Researcher: The target is the transcriptional repressor NrdR.

Target sequence: MECPNCHQNASRVIDSRPSDENRAIRRRRECENCGFRFTTFERIETAPLLVVKNDGTREPFSRKKILHGVMAAGQKRPISSEQFEHLVDQVENKVRKQGVSEISSKKIGQYVMDDLADLDDVAYIRFASIYREFKDMSSFMKTMEDMMAKKEKGN

Starting binder sequence: GIKEDIKAVIRMLMREHGMSVQEAIDFIRYILKLIHEGLEEALKAGDEFLATEEELKAMMATIKEMQADFEKAAKEVIAEELNQ

Co-folded model of the target and the binder:
Amino acid sequence: MECPNCHQNASRVIDSRPSDENRAIRRRRECENCGFRFTTFERIETAPLLVVKNDGTREPFSRKKILHGVMAAGQKRPISSEQFEHLVDQVENKVRKQGVSEISSKKIGQYVMDDLADLDDVAYIRFASIYREFKDMSSFMKTMEDMMAKKEKGN
Amino acid sequence: GIKEDIKAVIRMLMREHGMSVQEAIDFIRYILKLIHEGLEEALKAGDEFLATEEELKAMMATIKEMQADFEKAAKEVIAEELNQ
């Protein structure tokens, strides 16, 4: 690995630790040429993924952005940080398994809706109001019907 | 219209889920309140995951209008049920 200080390809690993919930390996490295110490993160390489928003704009897929969205929907609900993280892990796995370079925010939203429905009814409805873009009562009615159907199944 | 859609939801809850008229109204009022509060939190957070700030503001205006229309329709349904 090229040293960021002297640019020689001569470094050794002096420490390794799991990071990002075991999704990366954090390594401390020391240049054998100049002694400069630096940190690297080793992650499984994934193809670039773009999210196509409702207005047609594109942005990089962001796990953090999804997490903040579900946390906002679940604010003041009895949902732990571990539960939010797990839900987002499942959503990311579903997205990555599609094997595509672009995915609509609508598709991601549907994955979130499916998992929130089993987690918390309030968070589900809050997220659904944004996901379905409640423009009229028929959209609201659909959400009510979906929620009531899931409650009957969850008995 | 929107008033008739609201009445249809109230009556669906009564017919298919065994709610009294007041239980159905209270349930819908509660859900609309949760949505309103959720949109307020999304606007404060600046979350643009699914919707832009402009879209969130438009949704907020829509939910406020729905809440007002709901209260008017609920009064009519209660009056209709008392005349039966």

Modeller: All structures and binding outcomes here are predictions from modelled complexes, not measurements.

Researcher: The first step puts methionine in place of Val9, which sits in the binder's first helix against the target's Met141. What happens?

Modeller: The mutation is predicted to be harmless, but no improvement, so the starting design remains our template, the best so far. Methionine reaches the target's Phe140 and Met144 as well as Met141, without evident benefit.

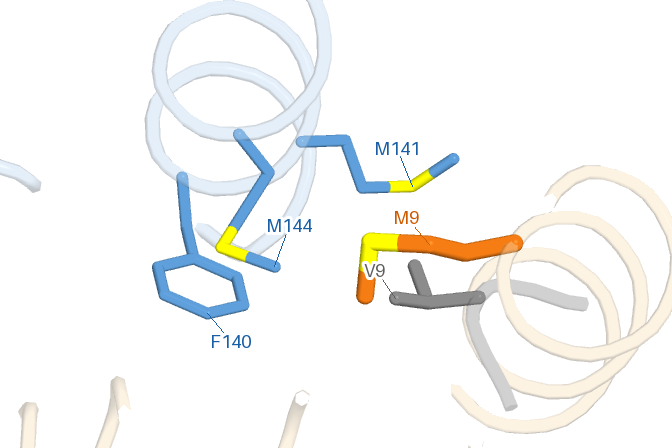
Methionine (orange) in place of the binder's Val9 (gray), with target residues Phe140, Met141 and Met144 in blue. Dashes in these pictures mark polar contacts in a single prediction; the text follows the consensus of the predictions, so the two can differ.

Researcher: What about glycine in place of Glu41, a second-helix residue resting on the target's Gln75?

Modeller: That is computed to be strongly favorable, and Gly41 enters the template. Glycine only grazes the target's Ala72, but the binder's Val9 and Leu13 now meet the target's Met144, while some second-helix contacts lapse. Removing a large, charged side chain may let the helices settle more comfortably.

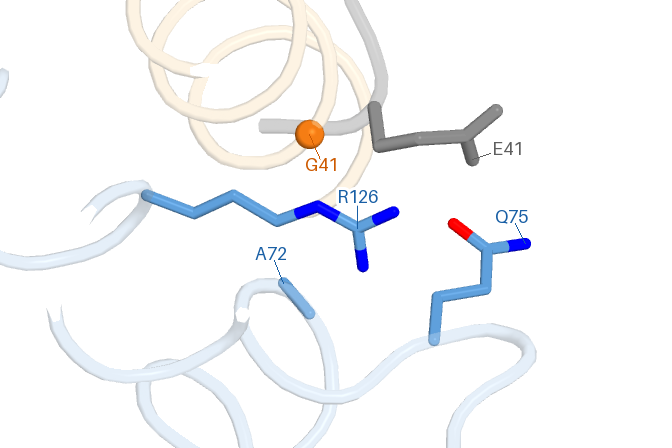
Glycine in place of Glu41, with target Ala72, Gln75 and Arg126.

Researcher: His17, in the first helix, lies against the target's Met148. How does leucine in place of His17 fare?

Modeller: It is predicted to be very harmful. The variant cannot be placed on the target reliably, so there are no trustworthy contacts to explain why.

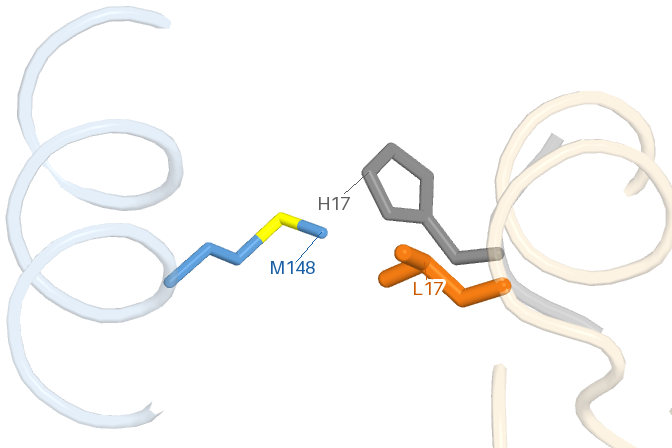
Leucine in place of His17, laid onto the template's pose beside target Met148.

Researcher: And glutamine in place of Met66, which touches the target's Phe134 and Phe140 from the third helix?

Modeller: The result is computed to be strongly unfavorable. Glutamine leaves Phe140 and only skims the target's Phe134, Lys135 and Asp136. A polar amide is probably a poor substitute for methionine beside aromatic rings.

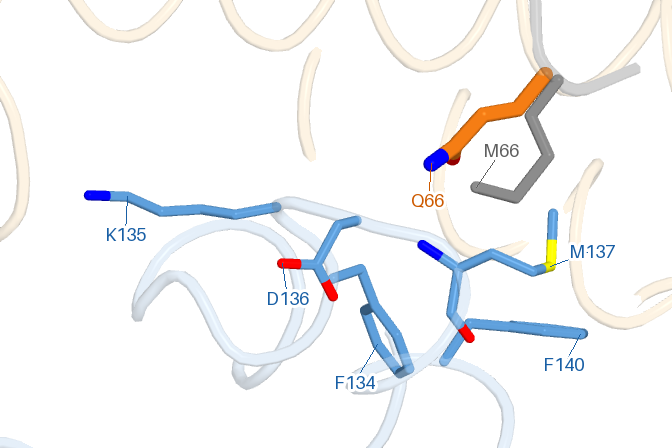
Glutamine in place of Met66, with target Phe134, Lys135, Asp136 and Phe140.

Researcher: In the second helix, Leu34 contacts the target's Ile125. What does phenylalanine in place of Leu34 do?

Modeller: It is predicted to be very harmful. The new residue meets the target's Arg77, Val122 and Arg126, with a backbone hydrogen bond to Arg126. However, the binder shifts, and its Val9 loses the target's Met137 and Met144. The ring may be too bulky for the original fit.

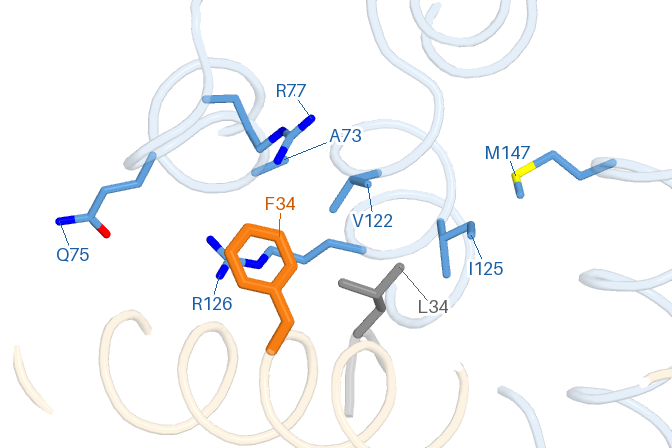
Phenylalanine in place of Leu34, with target Arg77, Val122, Ile125 and Arg126.

Researcher: Consider isoleucine in place of Phe27, whose ring covers the target's Met144, Met147 and Met148 from the second helix.

Modeller: That is computed to be neutral, and the template keeps Phe27. Isoleucine makes only light contact with the target's Met147, Met148 and Lys151. The contacts don't explain why the looser packing is tolerated.

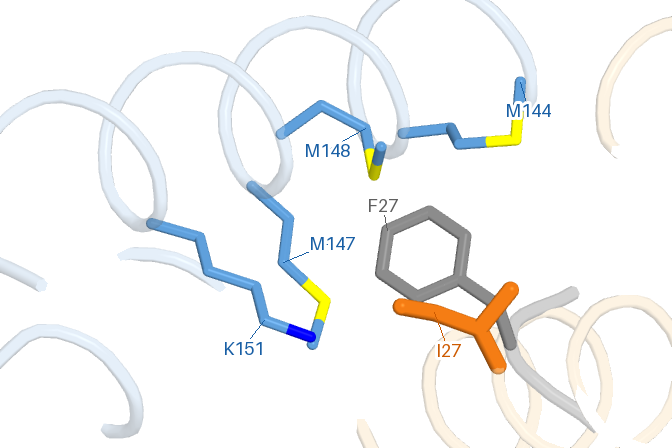
Isoleucine in place of Phe27, with target Met144, Met147, Met148 and Lys151.

Researcher: Farther along that helix, Ala42 sits against the target's Ile130. What about lysine in place of Ala42?

Modeller: This step is computed to be highly unfavorable. Lysine still touches Ile130, but a long, charged side chain probably suits that nonpolar neighbor much less than a methyl group does.

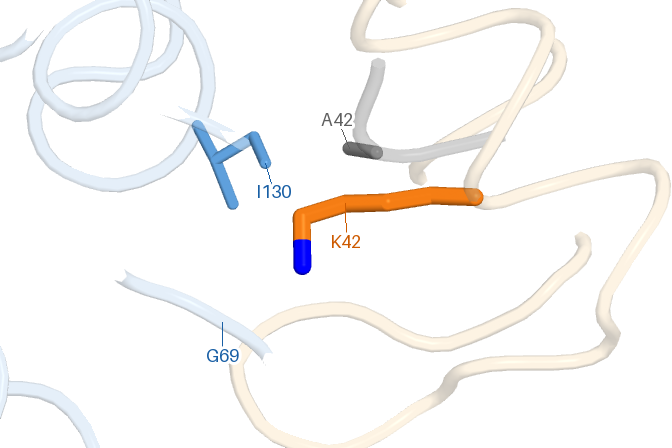
Lysine in place of Ala42, with target Gly69 and Ile130.

Researcher: The binder's loop sets Leu50 among the target's Ser105, Gly109, Phe127, Ile130 and Tyr131. How does phenylalanine in place of Leu50 compare?

Modeller: It is predicted to be harmful. The ring contacts the target's Ile108, Gly109 and Phe127, giving up Ser105, Ile130 and Tyr131. Both side chains are hydrophobic, so this pocket seems to select for shape too.

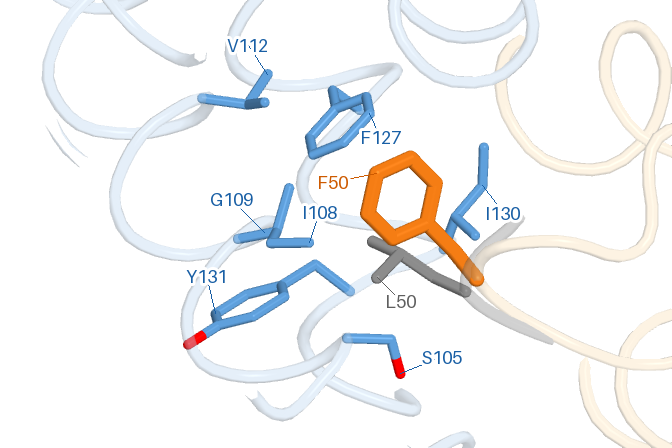
Phenylalanine in place of Leu50, with target Ile108, Gly109, Phe127, Ile130 and Tyr131.

Researcher: Gly38, in the second helix, just brushes the target's Arg126, Ser129 and Ile130. What comes of alanine in place of Gly38?

Modeller: Even that small addition is computed to be strongly unfavorable. Alanine presses on the target's Arg126, while the binder's Asp5 and Val9 lose the target's Met137. The helix may pass too close here to accommodate a methyl group.

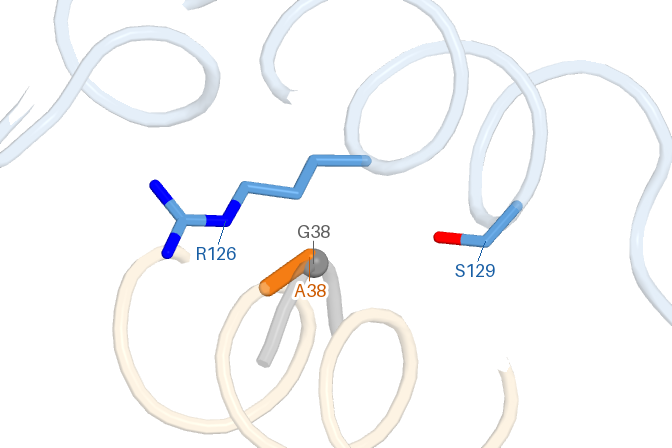
Alanine in place of Gly38, with target Arg126 and Ser129.

Researcher: And tryptophan in place of Ala51, a loop residue in faint contact with the target's Ile130?

Modeller: The mutation is predicted to be harmless, with no gain to carry forward. Tryptophan reaches the target's Asn54, Lys106, Ile130 and Glu133 and hydrogen-bonds to the Ile130 backbone. Meanwhile the binder's Leu50 loses the target's Gly109 and Phe127, which may cancel the benefit.

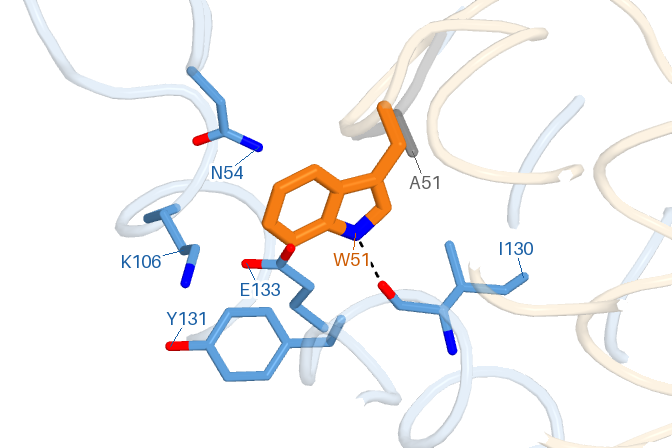
Tryptophan in place of Ala51, with target Asn54, Lys106, Ile130 and Glu133.

Researcher: Leu39 leans on the target's Ser129 from the second helix. What happens with asparagine in place of Leu39?

Modeller: That is predicted to be very harmful, although asparagine forms a hydrogen bond to Ser129. The bond probably fails to repay the cost of taking a polar amide out of water.

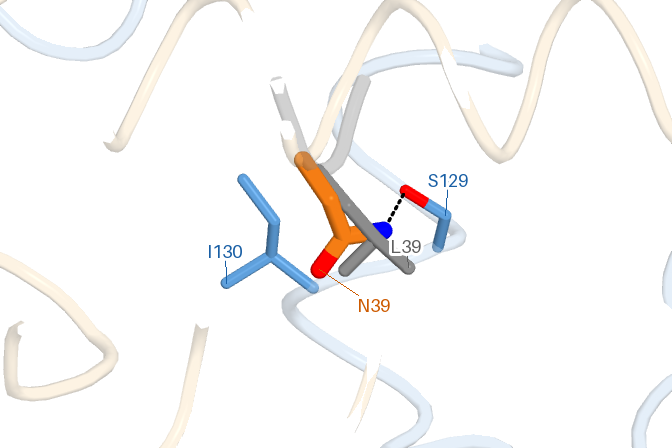
Asparagine in place of Leu39, with target Ser129 and Ile130.

Researcher: Back in the loop, what about arginine in place of Leu50, at the pocket lined by the target's Phe127, Ile130 and Tyr131?

Modeller: Its effect is computed to be strongly unfavorable. Arginine touches the target's Tyr131 and hydrogen-bonds to its backbone, with a further backbone hydrogen bond to the target's Asn54. Leucine's other pocket contacts disappear, and these polar bonds apparently cannot replace them.

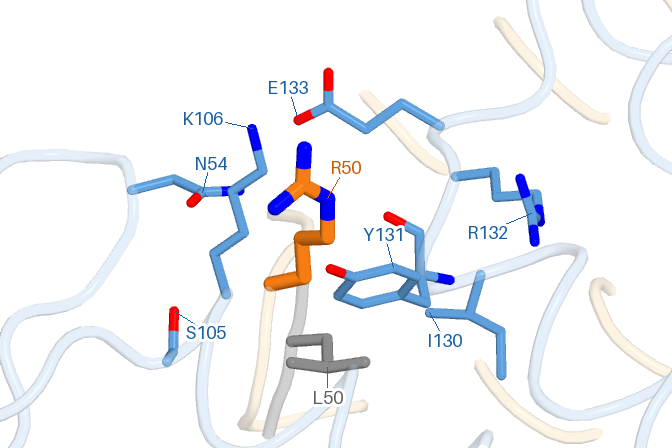
Arginine in place of Leu50, with target Asn54, Ser105, Ile130 and Tyr131.

Researcher: Ile31, in the second helix, touches the target's Phe140 and Met147. How does serine in place of Ile31 do?

Modeller: It is predicted to be harmful. Serine contacts the target's Phe140 and Met144, but the binder's Val9 and Leu13 lose Met144. A small polar group likely fills this hydrophobic patch poorly.

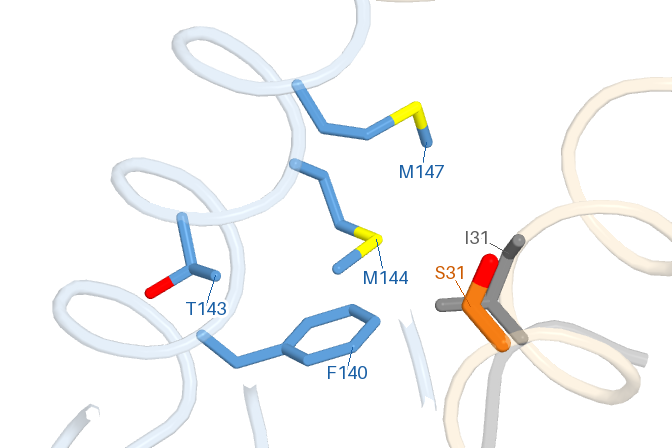
Serine in place of Ile31, with target Phe140, Thr143, Met144 and Met147.

Researcher: Take phenylalanine in place of Asp5, which rests on the target's Met137 from the first helix.

Modeller: This one is computed to be unfavorable. The ring touches the target's Met137 and Met141, while the binder's Val9 loses Met137. It may compete with existing packing, though the contacts don't settle the cause.

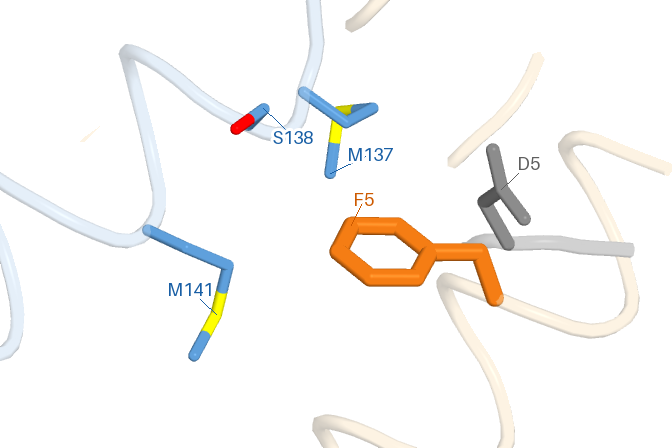
Phenylalanine in place of Asp5, with target Met137, Ser138 and Met141.

Researcher: What about alanine in place of Leu39, the binder residue against the target's Ser129?

Modeller: The change is computed to be neutral, leaving the template as it is. Alanine makes a backbone hydrogen bond to Ser129. Leucine's bulk seems to add little, which suggests that asparagine's problem is polarity.

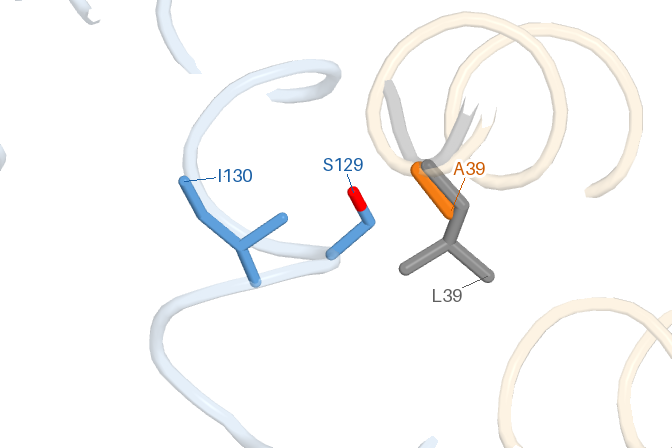
Alanine in place of Leu39, with target Ser129 and Ile130.

Researcher: And isoleucine in place of Leu39, at that same contact with the target's Ser129?

Modeller: It is predicted to be very helpful, and Ile39 joins Gly41 in the template. Isoleucine lies against the target's Ile130 and Phe134, while the binder's Ile31 and Leu34 gain the target's Thr143 and Met147, respectively. Branching closer to the backbone may direct its nonpolar surface toward better partners.

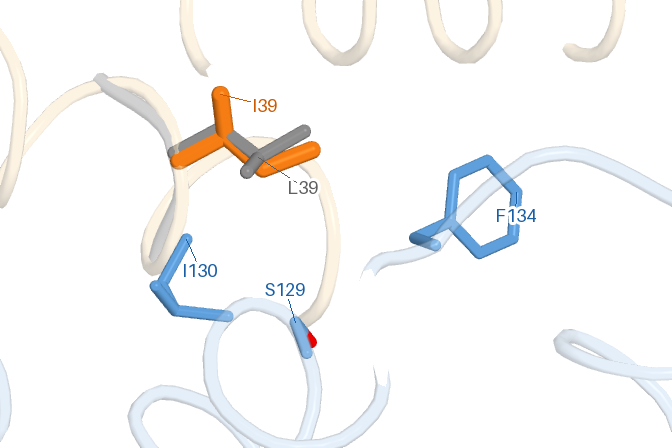
Isoleucine in place of Leu39, with target Ser129, Ile130 and Phe134.

Researcher: In the first helix, Ile6 contacts the target's Met137. What does phenylalanine in place of Ile6 do?

Modeller: That is computed to be favorable, so the template takes Phe6. The ring keeps Met137 and adds the target's Phe140, although the binder's Met66 loses Phe140. Packing between the aromatic rings plausibly outweighs that loss.

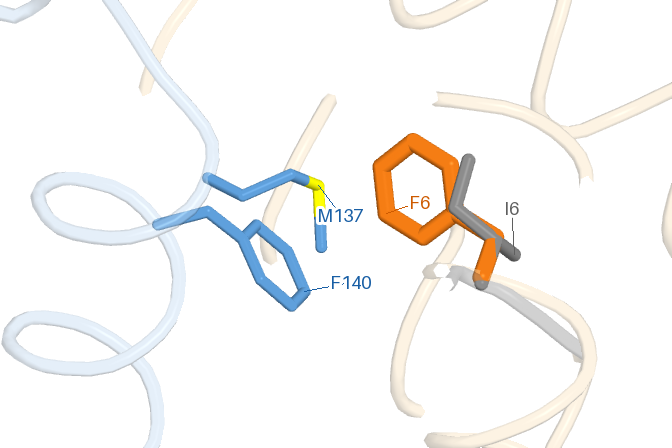
Phenylalanine in place of Ile6, with target Met137 and Phe140.

Researcher: Glu37, in the second helix, lies along the target's Arg126 and forms a salt bridge with it. How does tyrosine in place of Glu37 fare?

Modeller: The mutation is predicted to be very harmful. Tyrosine still touches Arg126, but the salt bridge is gone, suggesting that the negative charge matters here.

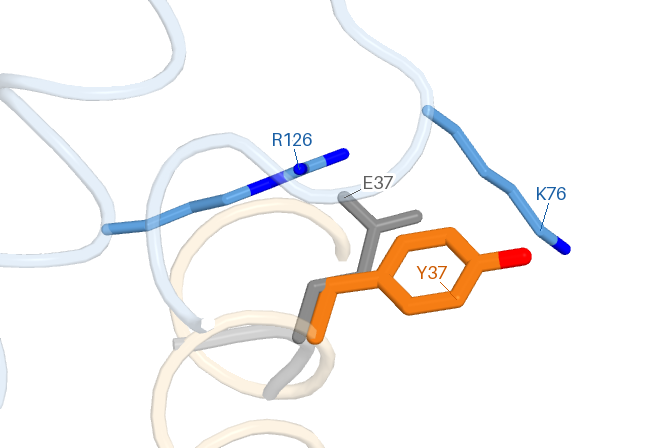
Tyrosine in place of Glu37, with target Lys76 and Arg126.

Researcher: Which design is best overall?

Modeller: The template carrying Phe6, Ile39 and Gly41, whose binding is computed to be far more favorable than that of the starting design. Its interface is predicted with confidence.

Final binder sequence: GIKEDFKAVIRMLMREHGMSVQEAIDFIRYILKLIHEGIEGALKAGDEFLATEEELKAMMATIKEMQADFEKAAKEVIAEELNQ

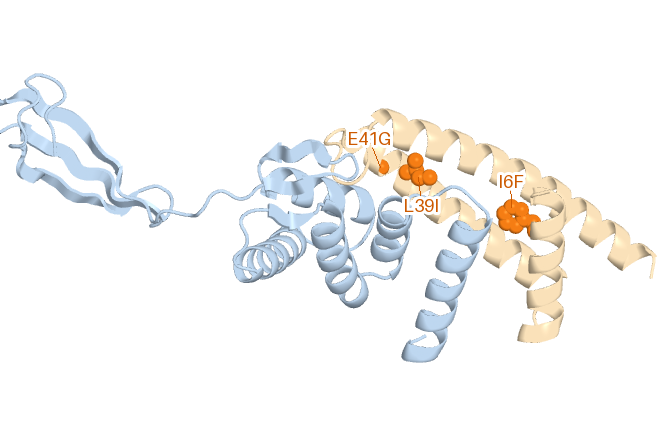
The final complex, with the target pale blue, the binder pale orange and the side chains that differ from the start as orange spheres.

Researcher: What does this target want from a binder?

Modeller: The predictions favor a well-fitted nonpolar face over the target's Phe140 and its neighbors Met137, Met141, Met144, Met147 and Met148. The binder supplies it through residues including Phe6, Val9, Leu13, Phe27, Ile31, Leu34 and Met66. An aromatic ring suits position 6, and positions 9 and 27 each tolerate another hydrophobic side chain. His17 is worth keeping, though the reason is unclear.

Near the target's Arg126 and Ile130, they favor a binder with glutamate at 37 for the salt bridge, isoleucine at 39, glycine at 38 and 41, and alanine at 42. In the binder's loop, Phe49 and Leu50 sit against the target's Phe127, with leucine preferred at 50 over phenylalanine or arginine.

They disfavor polar replacements at binder positions 31, 39 and 66, lysine at 42, phenylalanine at 5 or 34, and even alanine at 38. Extra contacts alone do not ensure better predicted binding, since shape and polarity must also suit the site.